A binder for this site has to solve two problems at once. The surface mixes positive and negative charges with small greasy patches, so buried side chains must cover the grease while charged ones find partners of opposite sign. The target is an ArsR/SmtB family transcription factor from Sphingomonadales, and the binder is an antibody Fv.

Target sequence: MMETKWLIEAASAIAQSTRMRVVESLAAEGPAGLPAGELAALVGTPPNTMSTHLAILARAGMVASDREGKVVRYRLLPDILRAMAEQLTSIADAAVVVTSDLSKAVPAV

Starting binder, heavy chain (HC) then light chain (LC): VH: QVQLLESGAVLARPGTSVKISCKASGFIFKDYDMHWVKQRPGQGLEWIGGNLRFSGDPMYDPKFQGRVTITADTSTSTVFMELSSLRSEDTAVYYCARGFTSSLAYWGQGTLVTVSS VL: DIQMTQSPSSLSASVGDRVTITCKASQDIEDFLSWYQQKPEKAPKSLIYYADSLEDGVPSRFSGSGSGTDYTLTISSLQPEDFATYYCLQGFSPTYTFGGGTKVEIK

Here is the predicted structure of the unmutated complex.
């Protein structure tokens, strides 16, 4: 079970439109990923602004980068996204369990 | 329990190099970033650089570019900082810290590096 | 580079006072700001992450606020153990930047 702090910090990394578009674009590219410059062009964001967004995503463990000569290539790391989804599902499930228990009828009191 | 244990104090001469270490325990080392922070006597905190866990290259403050190298050994859960061409203004306490997203939640106790002629 | 202007550089206050410390960033940092407390000869201690979220074990008299370029740390009722130096950190750009620090002294 993931800490609330971890979930807040991970969510902050994708709580911005450009960063979500980066995540979606890298998901569509699959394991190979994209060079940083090509990603900036695809998303329509200046390269220096893109480097800030990629740093935020990398610090949250959502992207990885590899140097290929002068080119830096980024790919999506899905494990953090899966962990976030599991935590959110767990929170939702707790609400349903409590509601179900309260709705049970007690026979013949 | 998260612990960051830094190497012992160092006395060095100007123009030489120093390599200090920070051994991590109580967490999955590869899941977090490790950073180094400088503090001169009586002065504020200064970020040196960080070793991003999924990046091929560390990030450095431009003031340290060319003199600092941050490396990590995942098999020993240890991060290193090497500072070369030492000057008197490099006399400081050097902290390692564990980062996630935008904050440095856990800190080592610091390593005093003294540069004297 | 993002520059962080922290003010005041020092202040004196009495136990029970409300204390405010500000950090101004040279550009929007999207709440990627954290606050640290440092006592003499000790490592910094993280207080607040993501502008306004309290670290575990930090007393509720500490709070963070602000957005965009302007951020504030508030101590609602200063205690003797709060005598320390406080720092902000922006973690937005590829390179981090600390504020210059605020030394809180008890009158």
């Amino acid at each position: 079970m993931m800490e609330t702090k971890w979930l807040i910090e991970a969510a902050s990394a994708i709580a911005q439109s450009t960063r979500m578009r980066v995540v979606e674009s890298l998901a569509a590219e699959g394991p190979a990923g994209l060079p940083a410059g090509e990603l900036a062009a695809l998303v329509g964001t200046p390269p220096n602004t893109m480097s800030t967004h990629l740093a935020i995503l990398a610090r949250a463990g959502m992207v990885a980068s590899d140097r290929e000569g002068k080119v830096v290539r980024y790919r999506l790391l899905p494990d953090i996204l899966r962990a976030m989804a599991e935590q959110l599902t767990s929170i939702a499930d707790a609400a349903v369990v409590v509601t179900s228990d309260l709705s049970k009828a007690v026979p013949a009191v | 329990q998260v612990q960051l244990l830094e190497s012992g104090a160092v006395l060095a001469r100007p123009g030489t190099s120093v390599k200090i270490s920070c051994k991590a325990s109580g967490f999955i080392f590869k899941d977090y970033d490790m950073h180094w922070v400088k503090q001169r006597p009586g002065q504020g905190l200064e970020w040196i650089g960080g070793n991003l866990r999924f990046s091929g290259d560390p990030m450095y403050d431009p003031k340290f570019q060319g003199r600092v190298t941050i490396t990590a050994d995942t098999s020993t859960s240890t991060v290193f900082m090497e500072l070369s061409s030492l000057r008197s203004e490099d006399t400081a306490v050097y902290y390692c810290a564990r980062g996630f997203t935008s904050s440095l939640a856990y800190w080592g106790q610091g390593t005093l590096v003294t540069v004297s002629s | 580079d993002i520059q962080m202007t922290q003010s005041p550089s020092s202040l004196s206050a009495s136990v029970g006072d409300r204390v405010t410390i500000t950090c101004k960033a040279s550009q929007d940092i999207e709440d990627f700001l954290s606050w640290y407390q440092q006592k003499p000869e000790k490592a910094p201690k993280s207080l607040i992450y993501y502008a306004d979220s309290l670290e575990d074990g930090v007393p509720s008299r500490f709070s963070g606020s602000g957005s965009g370029t302007d951020y504030t740390l508030t101590i609602s009722s200063l205690q003797p153990e709060d005598f320390a130096t406080y720092y902000c950190l922006q973690g937005f750009s590829p390179t981090y930047t600390f504020g210059g620090g605020t030394k809180v002294e008890i009158k």

Numbering runs sequentially along each chain. Binder residues carry an HC or LC label; residues without one belong to the target. The charges are Lys5, Glu9, Arg19 and Arg59, and the greasier ground lies around Trp6, Ile8, Ala13, Ile56, Ala60 and Ile80. Structures and verdicts alike are computed: a model's rating of the predicted interface, not a bench experiment, settles each outcome.

### Variant 1: HC 53 and LC 55

The substitutions are HC Arg53→Leu/LC Glu55→Thr. In the starting design, the template here, the HC Arg53 side chain (CDR-H2) hydrogen-bonds to the backbone of target Arg59, and LC Glu55 (CDR-L2) forms a salt bridge with Lys5.

The modeled complex suggests that this pair, versus the template, loosens binding to the target. The binder settles in a different pose, where HC Leu53 only grazes Pro47 and Asn48 and LC Thr55 has no lasting contact. Probably the loss of two polar or charged anchors matters, though the pair is not separated. The template stays.

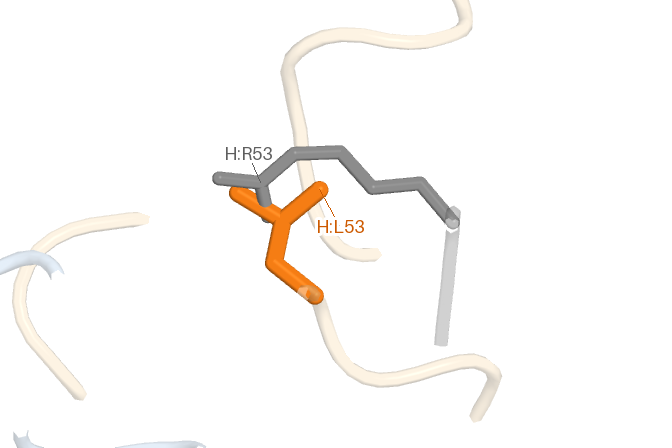
HC Arg53→Leu, with the old side chain gray and the new one orange; target residues would be blue, but none is close enough to be drawn. Each close-up shows one of several predicted models, with close polar atoms joined by dashes; only those that persist from model to model count as bonds in the text.

### Variant 2: HC 55, 101 and 102

The substitutions are HC Ser55→Thr/Thr101→Val/Ser102→Trp. HC Ser55 (CDR-H2) hydrogen-bonds to Ser65. In CDR-H3, HC Thr101 bonds to Glu9 and packs against Glu9 and Ala60, while HC Ser102 touches nothing steadily.

In this variant, recognition of the target is predicted to be better, and it becomes the template. HC Trp102 now packs against Glu9, Ala13, Ile56 and Arg59 and hydrogen-bonds to Ser12. HC Val101 packs on Lys5 and Glu9, HC Thr55 moves to Ala58, and HC Arg53 gains a salt bridge with Glu9 as the pose shifts. The large new aromatic surface is a likely contributor, but three substitutions share the result.

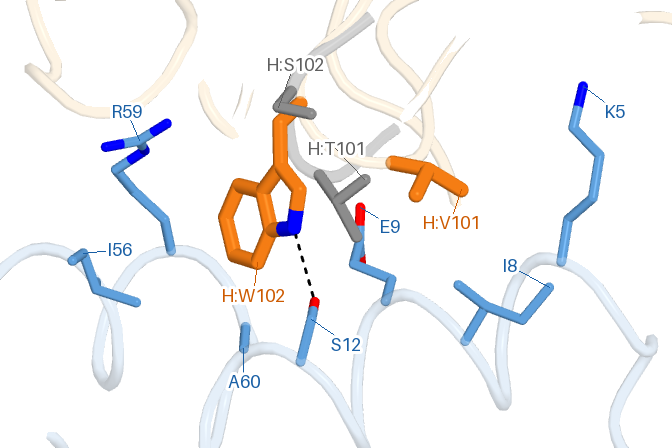
HC Thr101→Val and Ser102→Trp, near Lys5, Ile8, Glu9, Ser12, Ile56, Arg59 and Ala60.

### Variant 3: HC 31 and 99

The substitutions are HC Asp31→Phe/Gly99→Phe. HC Asp31 (CDR-H1) lies at the edge of Trp6, and HC Gly99 (CDR-H3) makes no steady contact.

The binder with both phenylalanines is predicted to underperform the template by a wide margin, so the template stays. The model finds no reliable placement for it, and the contacts offer no explanation.

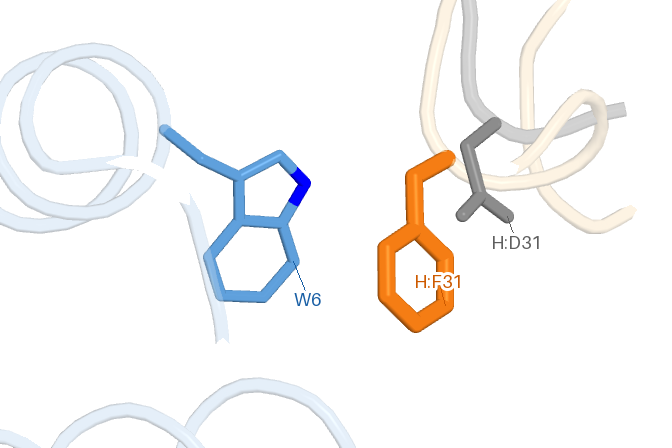
HC Asp31→Phe, beside Trp6.

### Variant 4: HC 54, LC 49 and LC 92

The substitutions are HC Phe54→Ile/LC Tyr49→Asn/LC Phe92→Gly. HC Phe54 (CDR-H2) covers Ala60, Gly61 and Ile80. LC Tyr49 (framework) packs on Lys5, and LC Phe92 (CDR-L3) packs on Thr52 and Ile56 while its backbone bonds to Arg59.

The modeled complex suggests that this trio, versus the template, loosens binding to the target severely. The template is kept. No trustworthy pose emerges, so new contacts cannot be read; removing three aromatic rings at once plausibly strips away too much packing.

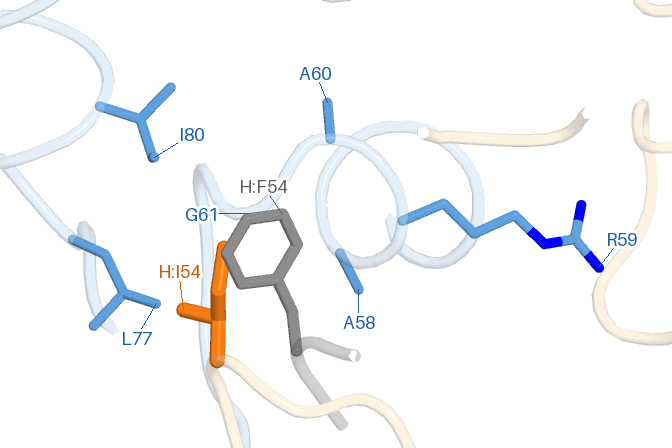
HC Phe54→Ile, near Ala58, Arg59, Ala60, Gly61, Leu77 and Ile80.

### Variant 5: HC 32 and 55

The substitutions are HC Tyr32→Trp/Thr55→Phe. HC Tyr32 (CDR-H1) skims Glu3 and Trp6, and HC Thr55 packs on Ala58.

In this variant, recognition of the target is predicted to be poorer, and the template stands. HC Phe55 reaches both Ala55 and Ala58, but HC Trp32 holds nothing steadily and HC Arg53 loses its salt bridge with Glu9. The extra packing may not repay that lost charge pair.

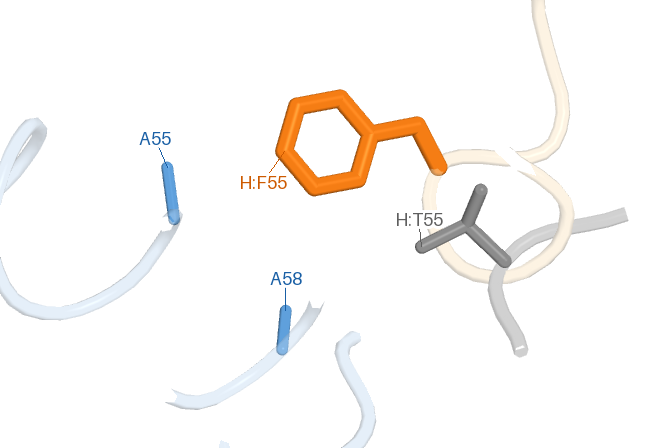
HC Thr55→Phe, against target Ala55 and Ala58.

### Variant 6: HC 52, LC 32 and LC 94

The substitutions are HC Leu52→Tyr/LC Phe32→Thr/LC Pro94→Ala. HC Leu52 (CDR-H2) brushes Arg59, LC Phe32 (CDR-L1) packs on Ser12 and Ile56, and LC Pro94 (CDR-L3) packs on Ala55 and Arg59.

The binder with these three is predicted to underperform the template, which remains in place. HC Tyr52 does pack on Arg59, but LC Thr32 touches nothing steadily and LC Ala94 only skims Ala55. HC Trp102 also loses its hydrogen bond to Ser12. The smaller light-chain side chains probably leave greasy surface uncovered.

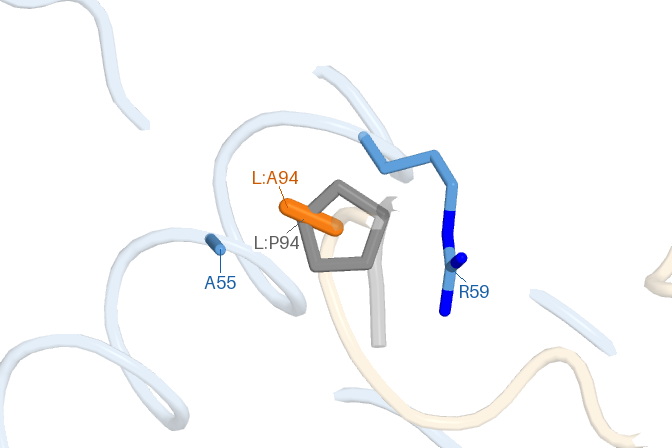
LC Pro94→Ala, near target Ala55 and Arg59.

### Variant 7: HC 32 and 101

The substitutions are HC Tyr32→Ala/Val101→Asn. HC Tyr32 has only its faint contacts with Glu3 and Trp6; HC Val101 packs on Lys5 and Glu9, with a backbone hydrogen bond to Glu9.

The modeled complex suggests that this pair, versus the template, loosens binding to the target, so the template holds. HC Asn101 keeps the backbone bond and adds a side-chain bond to the backbone of Lys5, but it no longer packs on Lys5. HC Phe54 also loses Ala60. A polar side chain may be a poor replacement for a greasy one here.

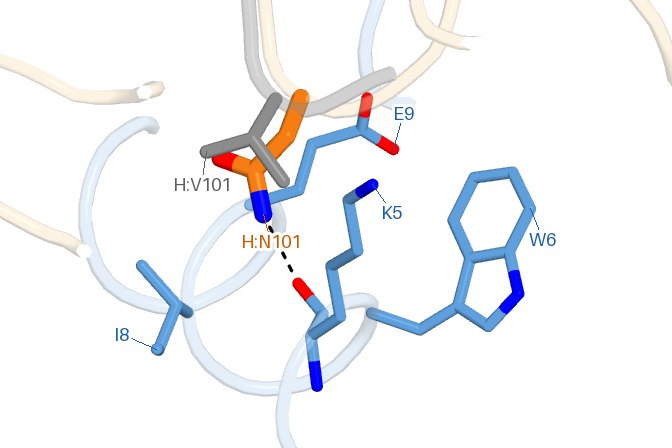
HC Val101→Asn, near Lys5, Trp6, Ile8 and Glu9.

### Variant 8: LC 55 and 93

The substitutions are LC Glu55→Asp/Ser93→Tyr. LC Glu55 pairs with Lys5, and LC Ser93 (CDR-L3) lightly touches Arg59.

In this variant, recognition of the target is predicted to be poorer, and the template is retained. LC Asp55 preserves the salt bridge, and LC Tyr93 packs on Ser51, Thr52 and Ala55, while LC Pro94 loses Ala55. The bulky ring may crowd its neighbor, so added contact does not guarantee a gain.

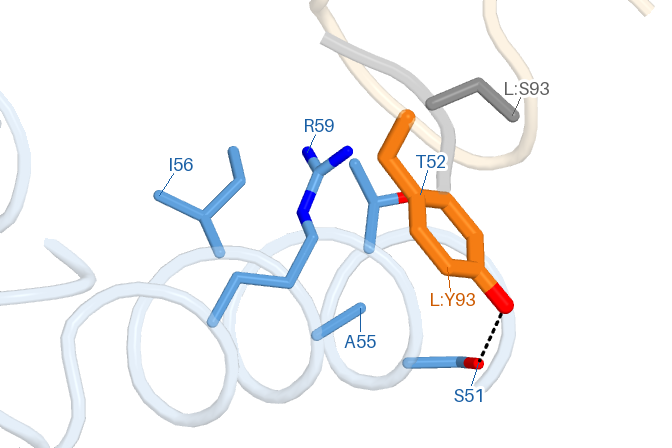
LC Ser93→Tyr, near Ser51, Thr52, Ala55, Ile56 and Arg59.

### Variant 9: HC 31 and 105

The substitutions are HC Asp31→Phe/Ala105→Asp. HC Asp31 hardly meets Trp6, and HC Ala105 (CDR-H3) hardly meets Lys5.

The binder with both is predicted to outbind the template and replaces it. HC Asp105 forms a salt bridge with Lys5, whereas HC Phe31 has no steady contact. The new charge pair is the likelier source of the gain, though the pair is never split.

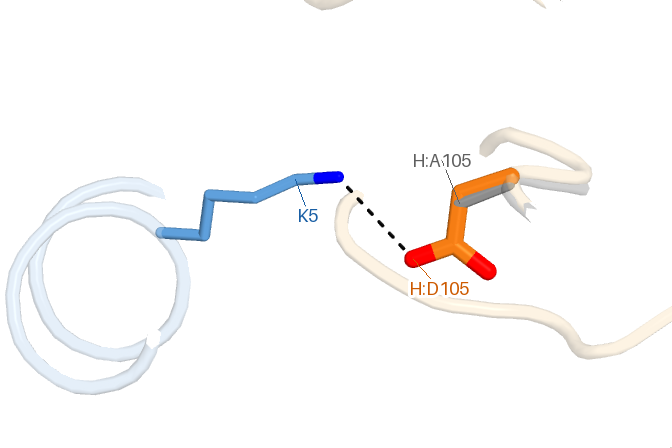
HC Ala105→Asp, facing Lys5.

### Variant 10: HC 53 and LC 30

The substitutions are HC Arg53→Tyr/LC Glu30→Asp. HC Arg53 forms a salt bridge with Glu9; LC Glu30 (CDR-L1) forms one with Arg19 and packs on Gln16.

The modeled complex suggests that this pair, versus the template, loosens binding to the target drastically, and the template stays. The pose is unreliable. Tyrosine cannot supply the positive charge that Glu9 meets in the template, which may be part of the reason.

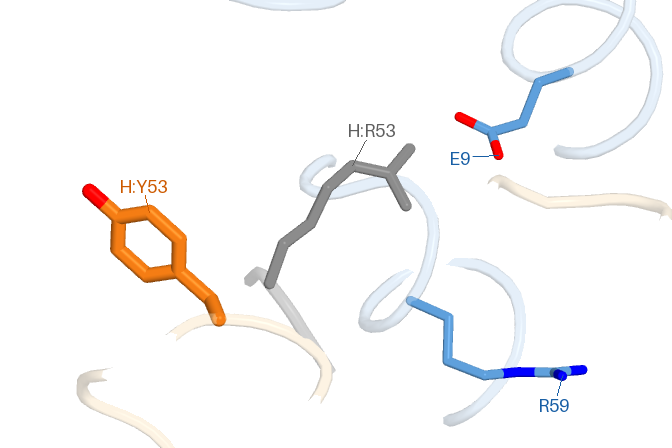
HC Arg53→Tyr, laid onto the earlier pose near Glu9 and Arg59.

### Variant 11: HC 101 and 102

The substitutions are HC Val101→Thr/Trp102→Ser. HC Val101 packs on Lys5 and Glu9 and makes its backbone bond to Glu9; HC Trp102 packs on Glu9, Ala13, Ile56 and Arg59 and bonds to Ser12.

In this variant, recognition of the target is predicted to be far poorer, so the template is unchanged. HC Thr101 keeps only Glu9, HC Ser102 skims Glu9 and Arg59, and HC Arg53 loses its salt bridge. The small serine probably cannot fill the space of the tryptophan.

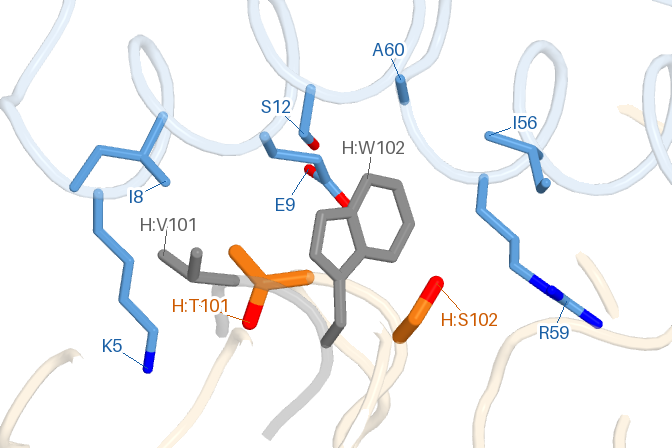
HC Val101→Thr and Trp102→Ser, near Lys5, Ile8, Glu9, Ser12, Ile56, Arg59 and Ala60.

### Variant 12: HC 99 and LC 96

The substitutions are HC Gly99→Phe/LC Tyr96→Leu. HC Gly99 has no steady contact, and LC Tyr96 (CDR-L3) only touches Arg59 in passing.

The binder with this pair is predicted to outbind the template and takes its place. HC Phe99 packs on Arg59, HC Arg53 adds packing on Ala60, and HC Met59 (CDR-H2) reaches Ala55. LC Leu96 touches Arg59 as slightly as before. An aromatic ring beside the arginine plausibly helps, but the two substitutions arrive together.

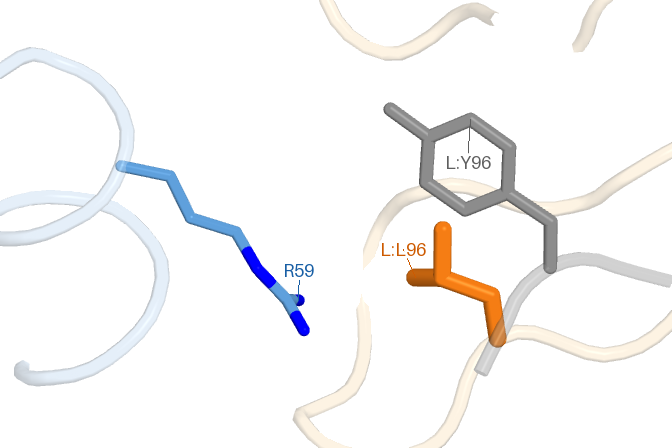
LC Tyr96→Leu, near target Arg59.

### Variant 13: LC 91 and 93

The substitutions are LC Gly91→Glu/Ser93→Glu. LC Gly91 (CDR-L3) lightly touches Arg59, and the backbone of LC Ser93 hydrogen-bonds to it.

The modeled complex suggests that this pair, versus the template, loosens binding to the target greatly, and the template stays. Both glutamates bond to Arg59 through their backbones, but neither forms a salt bridge. HC Met59 loses Ala55 and HC Arg53 loses Ala60. Two added charges without partners may be costly.

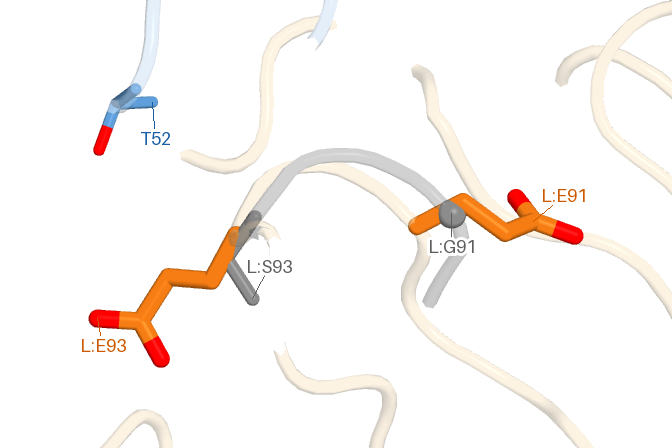
LC Gly91→Glu and Ser93→Glu, near Thr52.

### Variant 14: HC 52, HC 101 and LC 30

The substitutions are HC Leu52→Met/HC Val101→Arg/LC Glu30→Gln. HC Leu52 packs on Ala58 and Arg59, HC Val101 on Lys5 and Glu9, and LC Glu30 pairs with Arg19.

In this variant, recognition of the target is predicted to be far poorer; the template survives. No dependable pose results. An arginine near Lys5 risks repulsion, and neutral glutamine cannot keep the salt bridge with Arg19, so either may contribute.

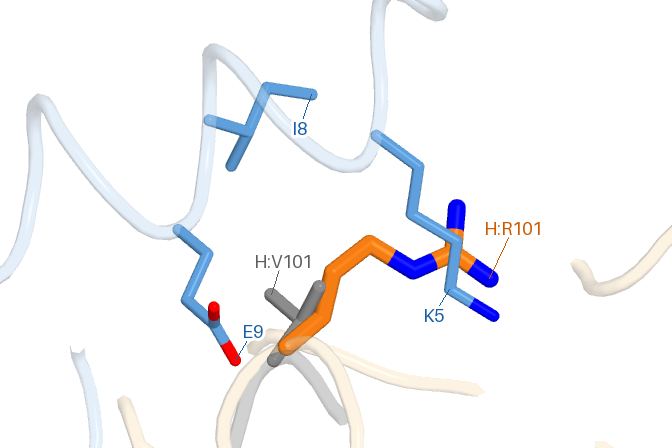
HC Val101→Arg, laid onto the earlier pose near Lys5, Ile8 and Glu9.

### Variant 15: LC 49, 91 and 93

The substitutions are LC Tyr49→Asp/Gly91→Trp/Ser93→Trp. LC Tyr49 packs on Lys5, LC Gly91 skims Arg59, and LC Ser93 bonds to Arg59 through its backbone.

The binder with all three is predicted to underperform the template heavily, leaving the template in place. Its placement is too uncertain to interpret, though two tryptophans where small residues sat may simply be too bulky.

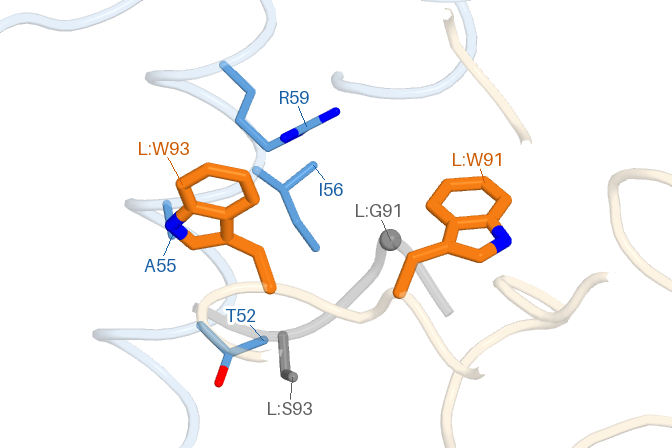
LC Gly91→Trp and Ser93→Trp, near Thr52, Ala55, Ile56 and Arg59.

### Variant 16: HC 101 and LC 32

The substitutions are HC Val101→Thr/LC Phe32→Tyr. HC Val101 has its usual contacts with Lys5 and Glu9, and LC Phe32 packs on Ser12 and Ile56.

The modeled complex suggests that this pair, versus the template, loosens binding to the target strongly, so the template is not replaced. Yet HC Thr101 keeps the old contacts and adds a bond to the Lys5 backbone, while LC Tyr32 keeps its packing and adds hydrogen bonds to Ser12 and Arg19. Only HC Met59's packing on Ala55 disappears. The contacts do not explain the drop.

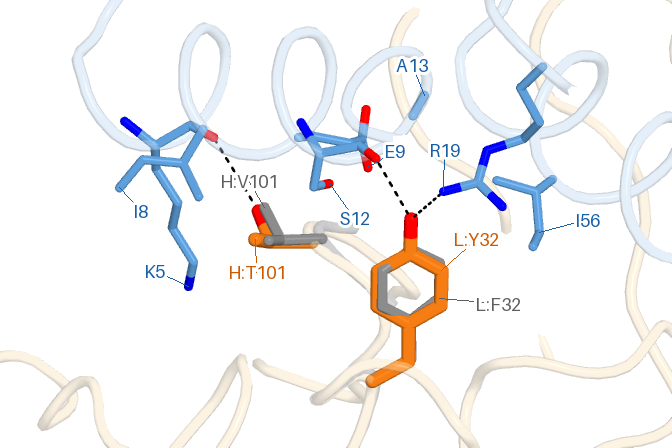
HC Val101→Thr and LC Phe32→Tyr, near Lys5, Ile8, Glu9, Ser12, Ala13, Arg19 and Ile56.

### The best design and its lessons

The best design is the template set by Variant 12, predicted to be far better than the start. It carries HC Asp31→Phe/Ser55→Thr/Gly99→Phe/Thr101→Val/Ser102→Trp/Ala105→Asp and LC Tyr96→Leu.

Final binder, HC then LC: VH: QVQLLESGAVLARPGTSVKISCKASGFIFKFYDMHWVKQRPGQGLEWIGGNLRFTGDPMYDPKFQGRVTITADTSTSTVFMELSSLRSEDTAVYYCARFFVWSLDYWGQGTLVTVSS VL: DIQMTQSPSSLSASVGDRVTITCKASQDIEDFLSWYQQKPEKAPKSLIYYADSLEDGVPSRFSGSGSGTDYTLTISSLQPEDFATYYCLQGFSPTLTFGGGTKVEIK

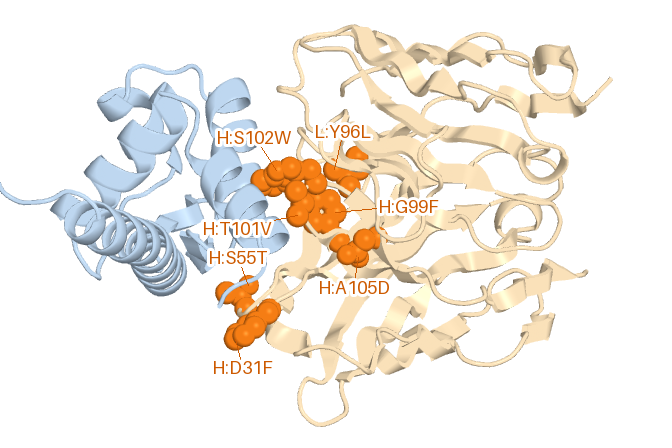
The whole final complex, with the target pale blue, the binder pale orange and the side chains changed from the start shown as orange spheres.

The predictions favor a binder that matches charge with charge and covers the grease between. HC 102 appears to want a large aromatic: tryptophan arrives with a gain, and its removal accompanies a large loss. HC 101 favors valine, since asparagine, threonine and arginine all come with losses, though always alongside other substitutions. HC 53 favors arginine, which meets Glu9; leucine and tyrosine both fare worse in their pairs.

Acids suit the positive patches: HC Asp105 and LC Glu55 face Lys5, and LC Glu30 faces Arg19. Aromatics at HC 54, LC 32, LC 49 and LC 92 cover much of the rest. HC Phe99 is favored only in its later setting, because an earlier pairing with HC Phe31 fails.

What to avoid, as far as combined substitutions can show, is bulk or acid at LC 91 and 93, a positive charge at HC 101 beside Lys5, and small replacements for the aromatics that cover the site. A longer list of contacts is not enough by itself: Variants 8 and 16 both gain some and are still predicted to bind less well.